The surface that the binder covers on GTP-dependent dephospho-CoA kinase, from Altiarchaeales archaeon, is a broad patch with a greasy middle and a charged, polar rim. It is assembled from the start of the chain, several loops, the edge of a strand and parts of several helices. The binder is a minibinder of 66 residues folded into three helices. Structures and outcomes alike are computed, not measured: the effect of each change is inferred from how a structure prediction model scores the interface.

The target sequence, which may be one domain of the protein, is: MYILPEELRKELKKPLGKLIKDEKELKSELEGKSGLEIITIGDKVSETLLKLGMKPKLVIYDKRIMRNYVGTLPEISSYEATLVKVENQRGTISDEALRAIKDAISSKDRIKIEVQGEEDLLTLIAIHFSNNDTLVFYGQPNEGIVMIKVDAEIKEKVKSILRCMENGDKDN

The starting design, the first baseline, is: QELTKEERERRFEEALAEAVDIIASNLSKLEKFRRNRDAIDRAGLSGGWLITLIFKAFNVVKARRQ

Structure prediction before any mutation:
């Protein structure tokens, strides 16, 4: 039997961004924020926002087998944005992906980043380089969509996370 | 195959305890990310659950250091 320490129980109760559980709630949240830049990470969340008529500055997705075979969701494929392809191995943040995200945020263009591998950790990089007030969306399958409005607090937390992870590299 | 909400929460709690140890360790950056990804995978979770895991585990590690 696994007994969860009280400190973990307290942390589990804290929200991380806004968890949006259905389309009606999502529409309500977006209506108040129509002028803000949007970044989506993940196939399903990107499809959802695109179907609602949103035009994200940056869409990050991977090649997943969701239909009959390997393919990109139609809404993502048809979205008019400059396509950039990167590799990002499972459980990593590759230098290629990091640079592509940095460049995409600085670009005047709307960008789609197609990831060979996994895009999940790239959410950290998207927040790290985003301007304040950017809306970053990622999915928690079977729970909903997490919306983060980027501010100085969350950017500082991401910097601290990345620095905490990097301290171990000195032991290589 | 979908997990019940209760089962997802239980599995995430186990992953969180593991992630706290991983983030607090002296493992390399690559190992920390990889092991946290493995912990989420063992829980049967995917996608952005990994991001939520990392944020929450970091908050616990930071609180312990105060």
């Amino acid at each position: 039997m696994y007994i969860l320490p009280e400190e973990l129980r307290k942390e589990l109760k804290k929200p991380l961004g806004k968890l949006i559980k259905d389309e009606k709630e999502l529409k309500s949240e977006l209506e108040g924020k129509s002028g803000l830049e949007i970044i989506t990470i993940g196939d399903k969340v990107s499809e959802t926002l695109l179907k609602l008529g949103m035009k994200p500055k940056l869409v990050i997705y991977d090649k997943r087998i969701m239909r009959n075979y390997v393919g990109t969701l139609p809404e993502i494929s048809s979205y008019e944005a400059t396509l950039v392809k990167v590799e990002n191995q499972r459980g990593t943040i590759s230098d290629e992906a990091l640079r592509a995200i940095k460049d995409a945020i600085s670009s005047k263009d709307r960008i789609k980043i197609e990831v060979q591998g996994e895009e999940d950790l790239l959410t950290l990089i998207a927040i790290h380089f985003s301007n304040n007030d950017t809306l970053v969306f990622y999915g928690q399958p079977n729970e909903g969509i997490v919306m983060i409005k980027v501010d100085a607090e969350i950017k500082e937390k991401v910097k601290s996370i990345l620095r905490c992870m990097e301290n171990g590299d000195k032991d290589n | 195959q979908e997990l019940t909400k209760e089962e997802r929460e239980r599995r995430f709690e186990e992953a969180l305890a593991e992630a706290v140890d991983i983030i607090a360790s002296n493992l390399s950056k690559l190992e920390k990310f990889r092991r946290n990804r493995d912990a989420i995978d063992r829980a049967g979770l995917s996608g952005g659950w990994l991001i939520t895991l990392i944020f929450k585990a970091f908050n616990v590690v930071k609180a312990r250091r105060q």

In the modelled complex, the third binder helix lies over the middle of the patch, where I51, I54, F55 and F58 meet target residues such as L124, I154, V158 and I161. The second helix sets F33 against the target's I93, L121, L124 and M165, while R37, D38 and D41 face the charged pair E118 and R90. The first helix runs along the start of the target chain and reaches N142 and E143 through R8.

The first mutant carries F55->M, in the middle of the third helix, and its predicted binding is about level with the baseline. F55 packs against the target's L16, L124, I127, I154, K157, V158 and I161; M55 keeps only L16 and I154. Methionine is also large and nonpolar, which may be why the loss of contacts costs so little. The baseline stays as it is.

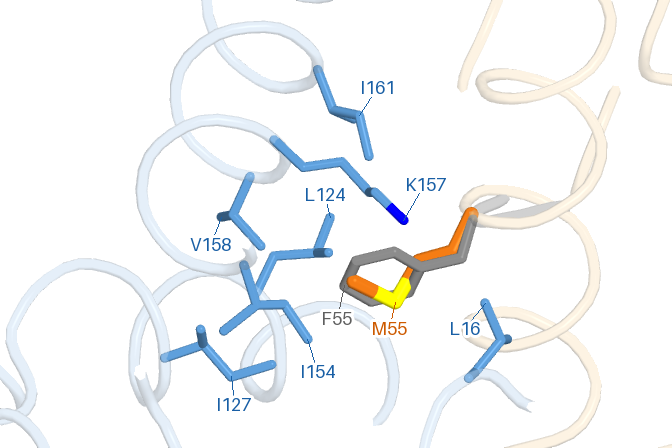
Close-up of F55->M, with the old side chain in gray, the new one in orange and the target's L16, L124, I127, I154, K157, V158 and I161 in blue. These views use one predicted model apiece and draw its polar contacts as dashes; the text goes by what most predictions agree on, which may be fewer bonds.

The next mutant tests G48->F, at the start of the third helix, and is far inferior by the score. G48 pairs backbone to backbone with the target's G139 through a hydrogen bond. With phenylalanine there, the model no longer places the residue dependably. The likely reason is bulk: glycine has no side chain, and a large ring needs room where the two backbones run close. The change is dropped.

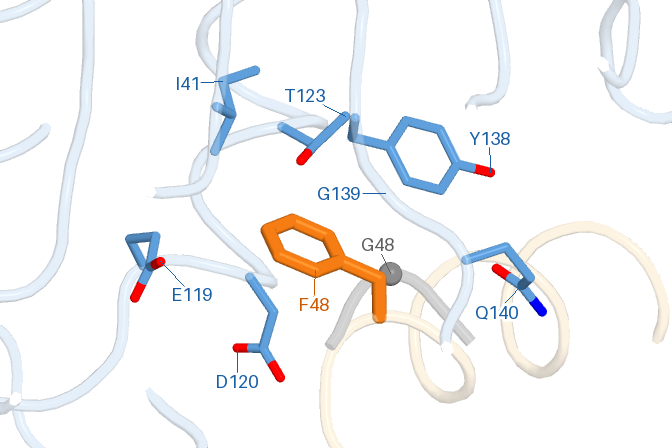
Close-up of G48->F beside the target's I41, E119, D120, T123, Y138, G139 and Q140.

At the first helix, R8->S is predicted to diminish binding severely. In the baseline, R8 forms a salt bridge with the target's E143, hydrogen-bonds to the backbone of N142 and packs against that residue. Serine is short and uncharged, so it cannot replace the salt bridge, and its position in the model is uncertain. Losing the charge pairing is a plausible cause. R8 is retained.

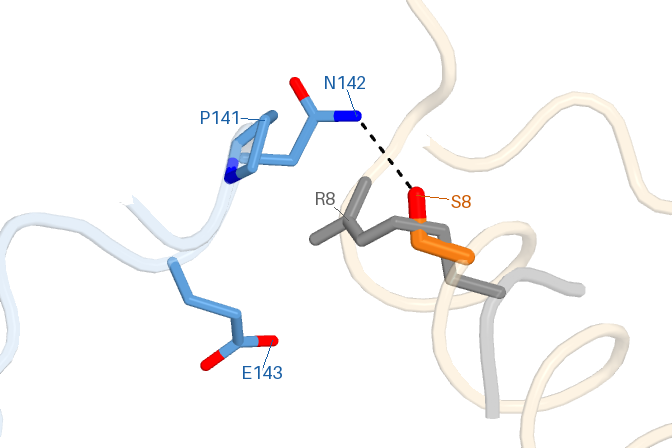
Close-up of R8->S beside the target's P141, N142 and E143.

The mutant E13->Q, one turn and a little further along the same helix, shows no real difference from the baseline by the score. E13 packs against the target's L4 and L12, and Q13 keeps only L12. The two side chains are close in size, and E13 has no charged partner in this baseline, so removing its charge would be expected to matter little. The baseline is unchanged.

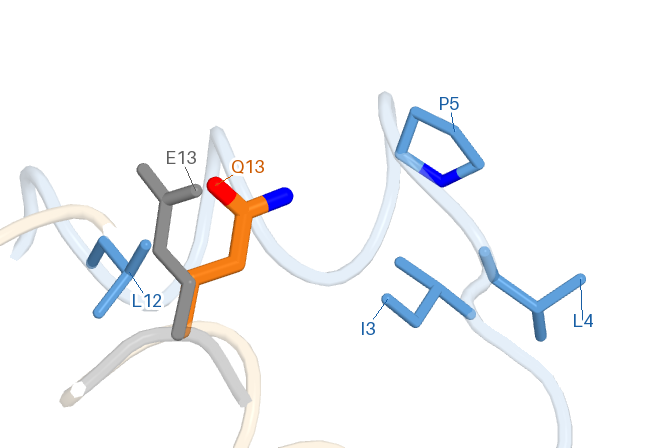
Close-up of E13->Q beside the target's I3, L4, P5 and L12.

T52->L, on the third helix, is predicted to bind better. T52 hydrogen-bonds to the target's Y138 and Q140 and packs against L16 and Q140; L52 gives all of that up except the packing against L16. Leucine offers more nonpolar surface to that leucine, which may outweigh the lost hydrogen bonds. Elsewhere, the binder's K29 gains a salt bridge with the target's E166. The mutant becomes the new baseline.

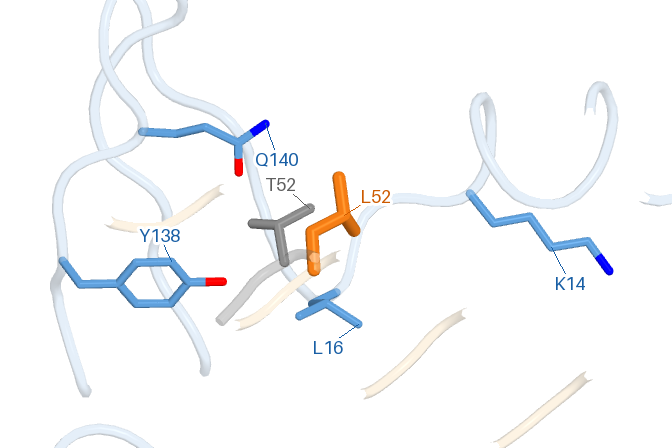
Close-up of T52->L beside the target's K14, L16, Y138 and Q140.

On that new baseline, N59->D near the end of the third helix is superior by the score. N59 hydrogen-bonds to the target's K157, whereas D59 forms a salt bridge with it. Placing a negative charge opposite a lysine is a reasonable explanation, though not the only one available: the binder's E9 and E13 also gain salt bridges with the target's K13, while some packing by the first helix against L8 and L12 is lost. N59->D is carried forward.

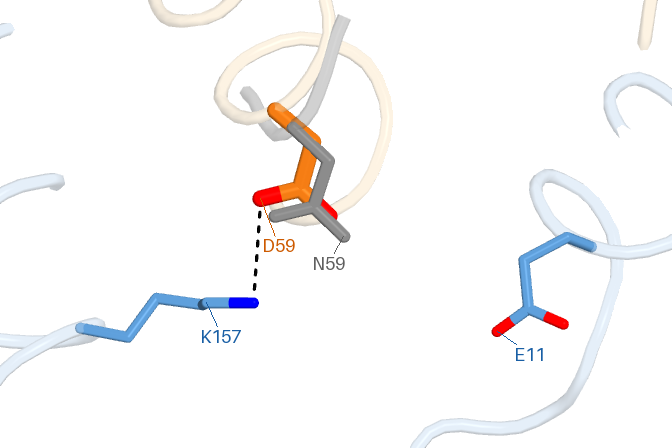
Close-up of N59->D beside the target's E11 and K157.

A double mutant, K29->L + F55->N, is predicted to bind far worse. L29 still packs against the target's M165 and E166 but loses K29's salt bridge with E166 and its backbone pairing with M165. N55 gains a hydrogen bond to K157, yet of the greasy contacts made by F55 only L16 remains. Putting a polar side chain in a nonpolar pocket probably hurts, but the pair is tested together and the damage cannot be divided between them. Both changes are discarded.

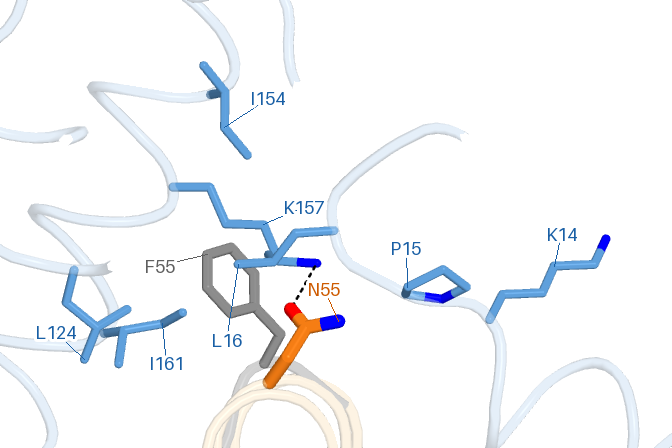
Close-up of F55->N, one of the two changes, beside the target's K14, P15, L16, L124, I154, K157 and I161.

A24->M, near the end of the first helix, leaves predicted binding essentially where it was. Neither alanine nor methionine makes a steady contact with the target, which fits the flat result. The one gain listed is elsewhere, where the binder's R34 now packs against T92. The baseline stands.

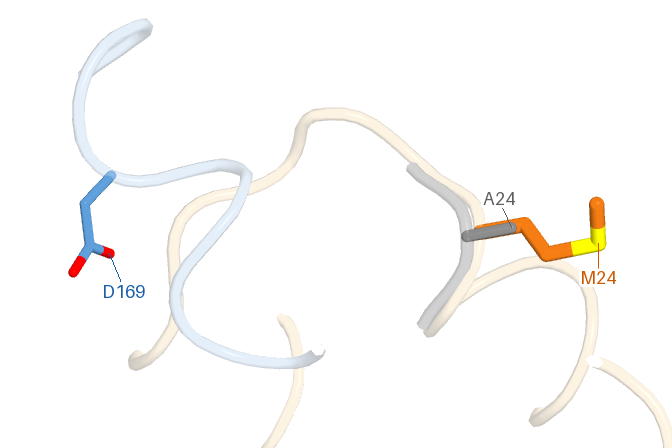
Close-up of A24->M beside the target's D169.

Two changes come together in F12->Y + N36->M, one on the first helix and one on the second, and the mutant is predicted to boost binding. F12 packs against the target's K13; Y12 does the same and adds a hydrogen bond to the backbone of L12. N36 scarcely meets M165, while M36 packs against it. An added polar contact and a better nonpolar match could each help, but nothing here separates them. The gain comes even though K29 loses its salt bridge with E166. This double mutant is the new baseline.

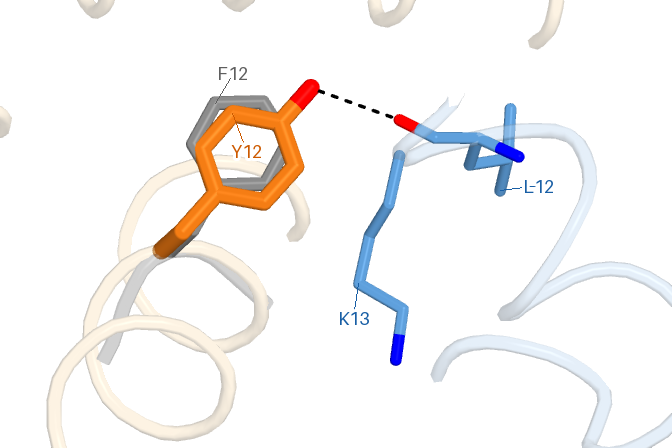
Close-up of F12->Y, one of the two changes, beside the target's L12 and K13.

I23->K, towards the end of the first helix, is far inferior by the score. I23 only grazes the target's C164 and M165, and K23 keeps just a faint contact with C164, so the direct contacts do not account for so large a drop. The neighbours shift as well: V20 no longer packs against Y2, and K32 loses both its hydrogen bond to the backbone of C164 and its packing against M165. A charge placed beside a mostly nonpolar area may be the cause. I23 stays.

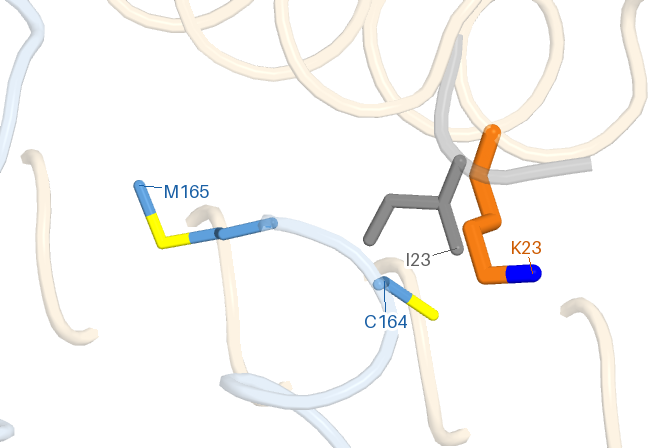
Close-up of I23->K beside the target's C164 and M165.

G47->Y + I51->Y places two tyrosines around the start of the third helix, and the mutant is predicted to bind much worse. G47 sits in the loop just before the helix, lightly touching the target's D120, G139 and P141, while I51 packs against T123, L124 and Y138. Neither tyrosine is placed dependably by the model. Excess bulk in a tight region is a fair inference, but which tyrosine does the harm remains open. The baseline keeps G47 and I51.

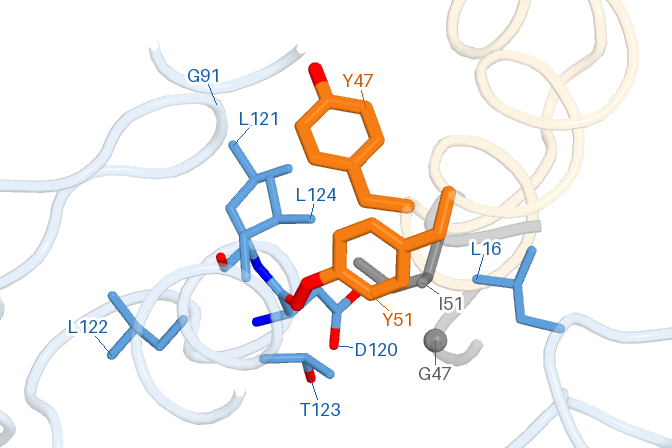
Close-up of I51->Y and G47->Y beside the target's L16, G91, D120, L121, L122, T123 and L124.

F33->L, in the second helix, scores about the same as the baseline. F33 packs against the target's I93, L121, L124 and M165, and L33 retains all of these but L124. Leucine is smaller but still nonpolar and, it seems, long enough to cover most of the same surface. The change is not adopted.

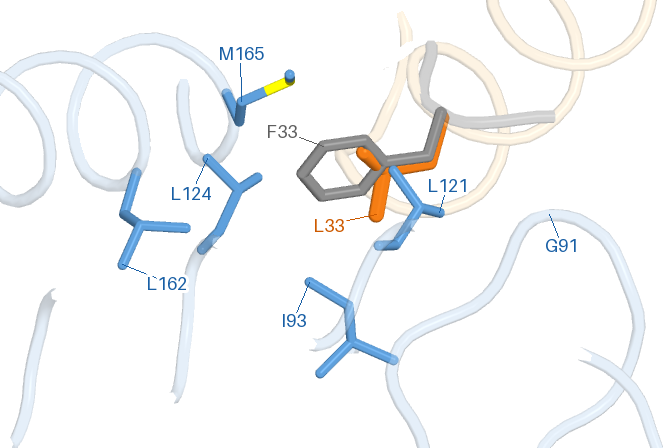
Close-up of F33->L beside the target's G91, I93, L121, L124, L162 and M165.

The pair E9->Q + G48->S is predicted to diminish binding. Q9 still packs against the target's K13 but, lacking a charge, loses the salt bridge. S48 gives up the backbone pairing with G139, forms a backbone hydrogen bond to D120 instead and packs against P141. Either loss could contribute, and the two cannot be told apart. The binder's K5 and E13 also lose their salt bridges with E143 and K13. The baseline is kept.

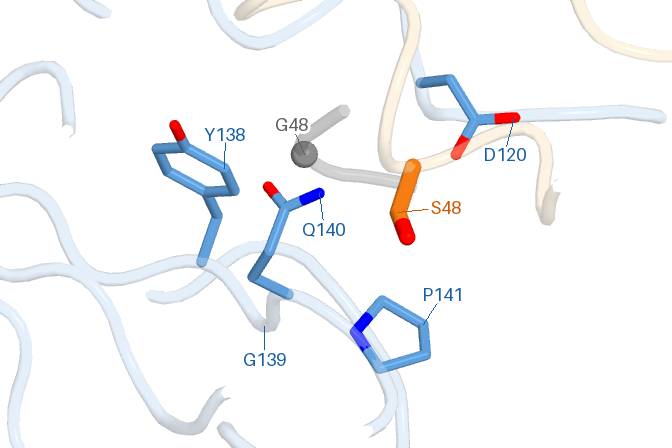
Close-up of G48->S, one of the two changes, beside the target's D120, Y138, G139, Q140 and P141.

Position 33 is revisited with F33->V, and this mutant is inferior by the score. V33 keeps M165 and picks up G91, but loses the target's I93, L121 and L124. Valine is shorter than both phenylalanine and leucine, so it probably fails to fill the space between these residues. F33 remains.

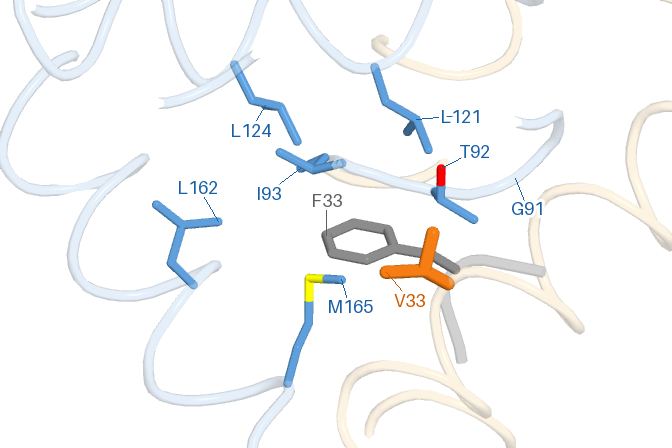
Close-up of F33->V beside the target's G91, T92, I93, L121, L124, L162 and M165.

With E9->D, on the first helix, predicted binding is no different to speak of. D9 packs against the target's K13 and keeps the salt bridge, as E9 does. The charge is the same and only the length differs, which suits the even result. The baseline does not move.

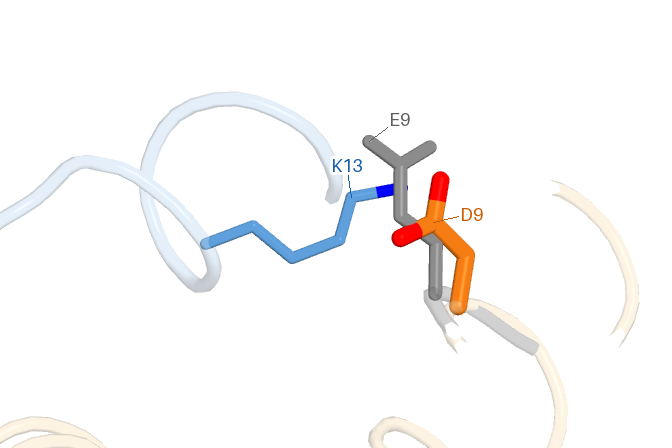
Close-up of E9->D beside the target's K13.

R34->L + F55->E is predicted to bind far worse. R34 hydrogen-bonds to the target's Q89, and F55 fills the greasy pocket lined by L16, L124, I154, V158 and I161. The model places neither replacement dependably. A charged glutamate is a poor match for that pocket, which is the likelier source of trouble, though the loss of R34 may add to it. Both changes are rejected.

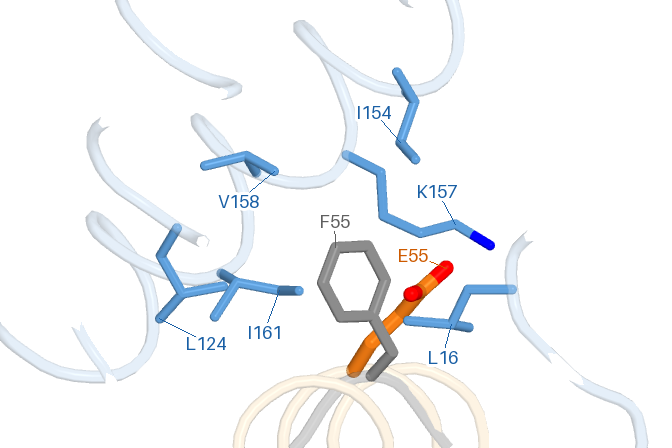
Close-up of F55->E, one of the two changes, laid onto the earlier design's pose beside the target's L16, L124, I154, K157, V158 and I161.

K29->R, on the second helix, ranks level with the baseline. K29 packs against the target's M165 and E166; R29 does too, and adds a salt bridge with E166, a hydrogen bond to the backbone of L162 and backbone pairing with M165. These extra contacts bring no predicted gain, and the contacts alone do not say why. The positive charge is simply preserved.

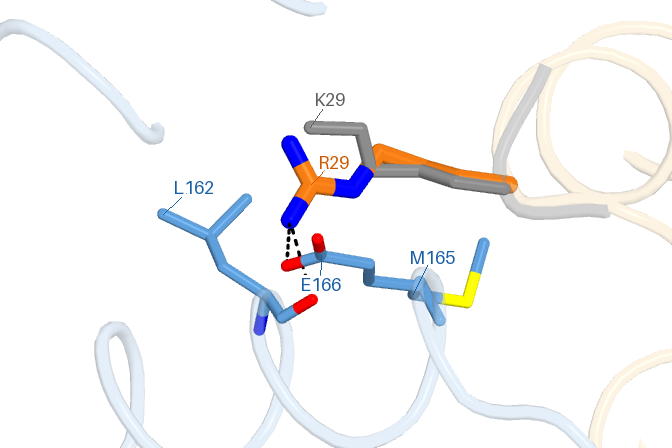
Close-up of K29->R beside the target's L162, M165 and E166.

The best design is therefore the baseline set by F12->Y + N36->M, which also carries T52->L and N59->D. It is predicted to bind far better than the starting design, and the model is confident of its interface.

The final design is: QELTKEERERRYEEALAEAVDIIASNLSKLEKFRRMRDAIDRAGLSGGWLILLIFKAFDVVKARRQ

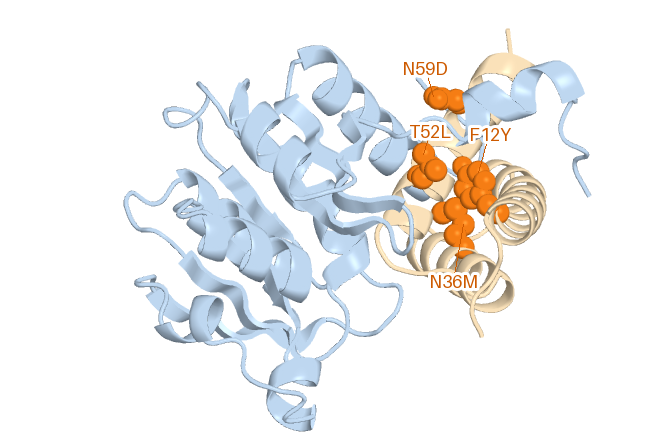
The whole final complex, with the target in pale blue, the binder in pale orange and the side chains that differ from the start as orange spheres.

Taken together, the predictions favor a binder that fills the greasy middle of this target and matches charges around its rim. Position 55 wants a large nonpolar side chain: phenylalanine and methionine score alike, while both mutants with a polar or charged residue there fall far behind, albeit each with a second change. Position 33 needs phenylalanine or leucine, since valine appears too short. Leucine suits position 52 against the target's L16, and I23 is best not exchanged for lysine.

At the rim, an arginine at position 8 answers E143, and an aspartate at 59 answers K157. An acid at position 9, of either length, pairs with K13; losing that charge may be costly, but it is tested only alongside G48->S. Position 29 accepts lysine or arginine. Y12 and M36 are favored as a pair, with their separate shares unknown. Where the third helix begins, the predictions favor keeping G48 small, as phenylalanine there is strongly disfavored, and they advise against tyrosines at 47 and 51 together. More contacts are not a sure guide, because K29->R adds several without any predicted benefit, and T52->L improves the score while giving up hydrogen bonds.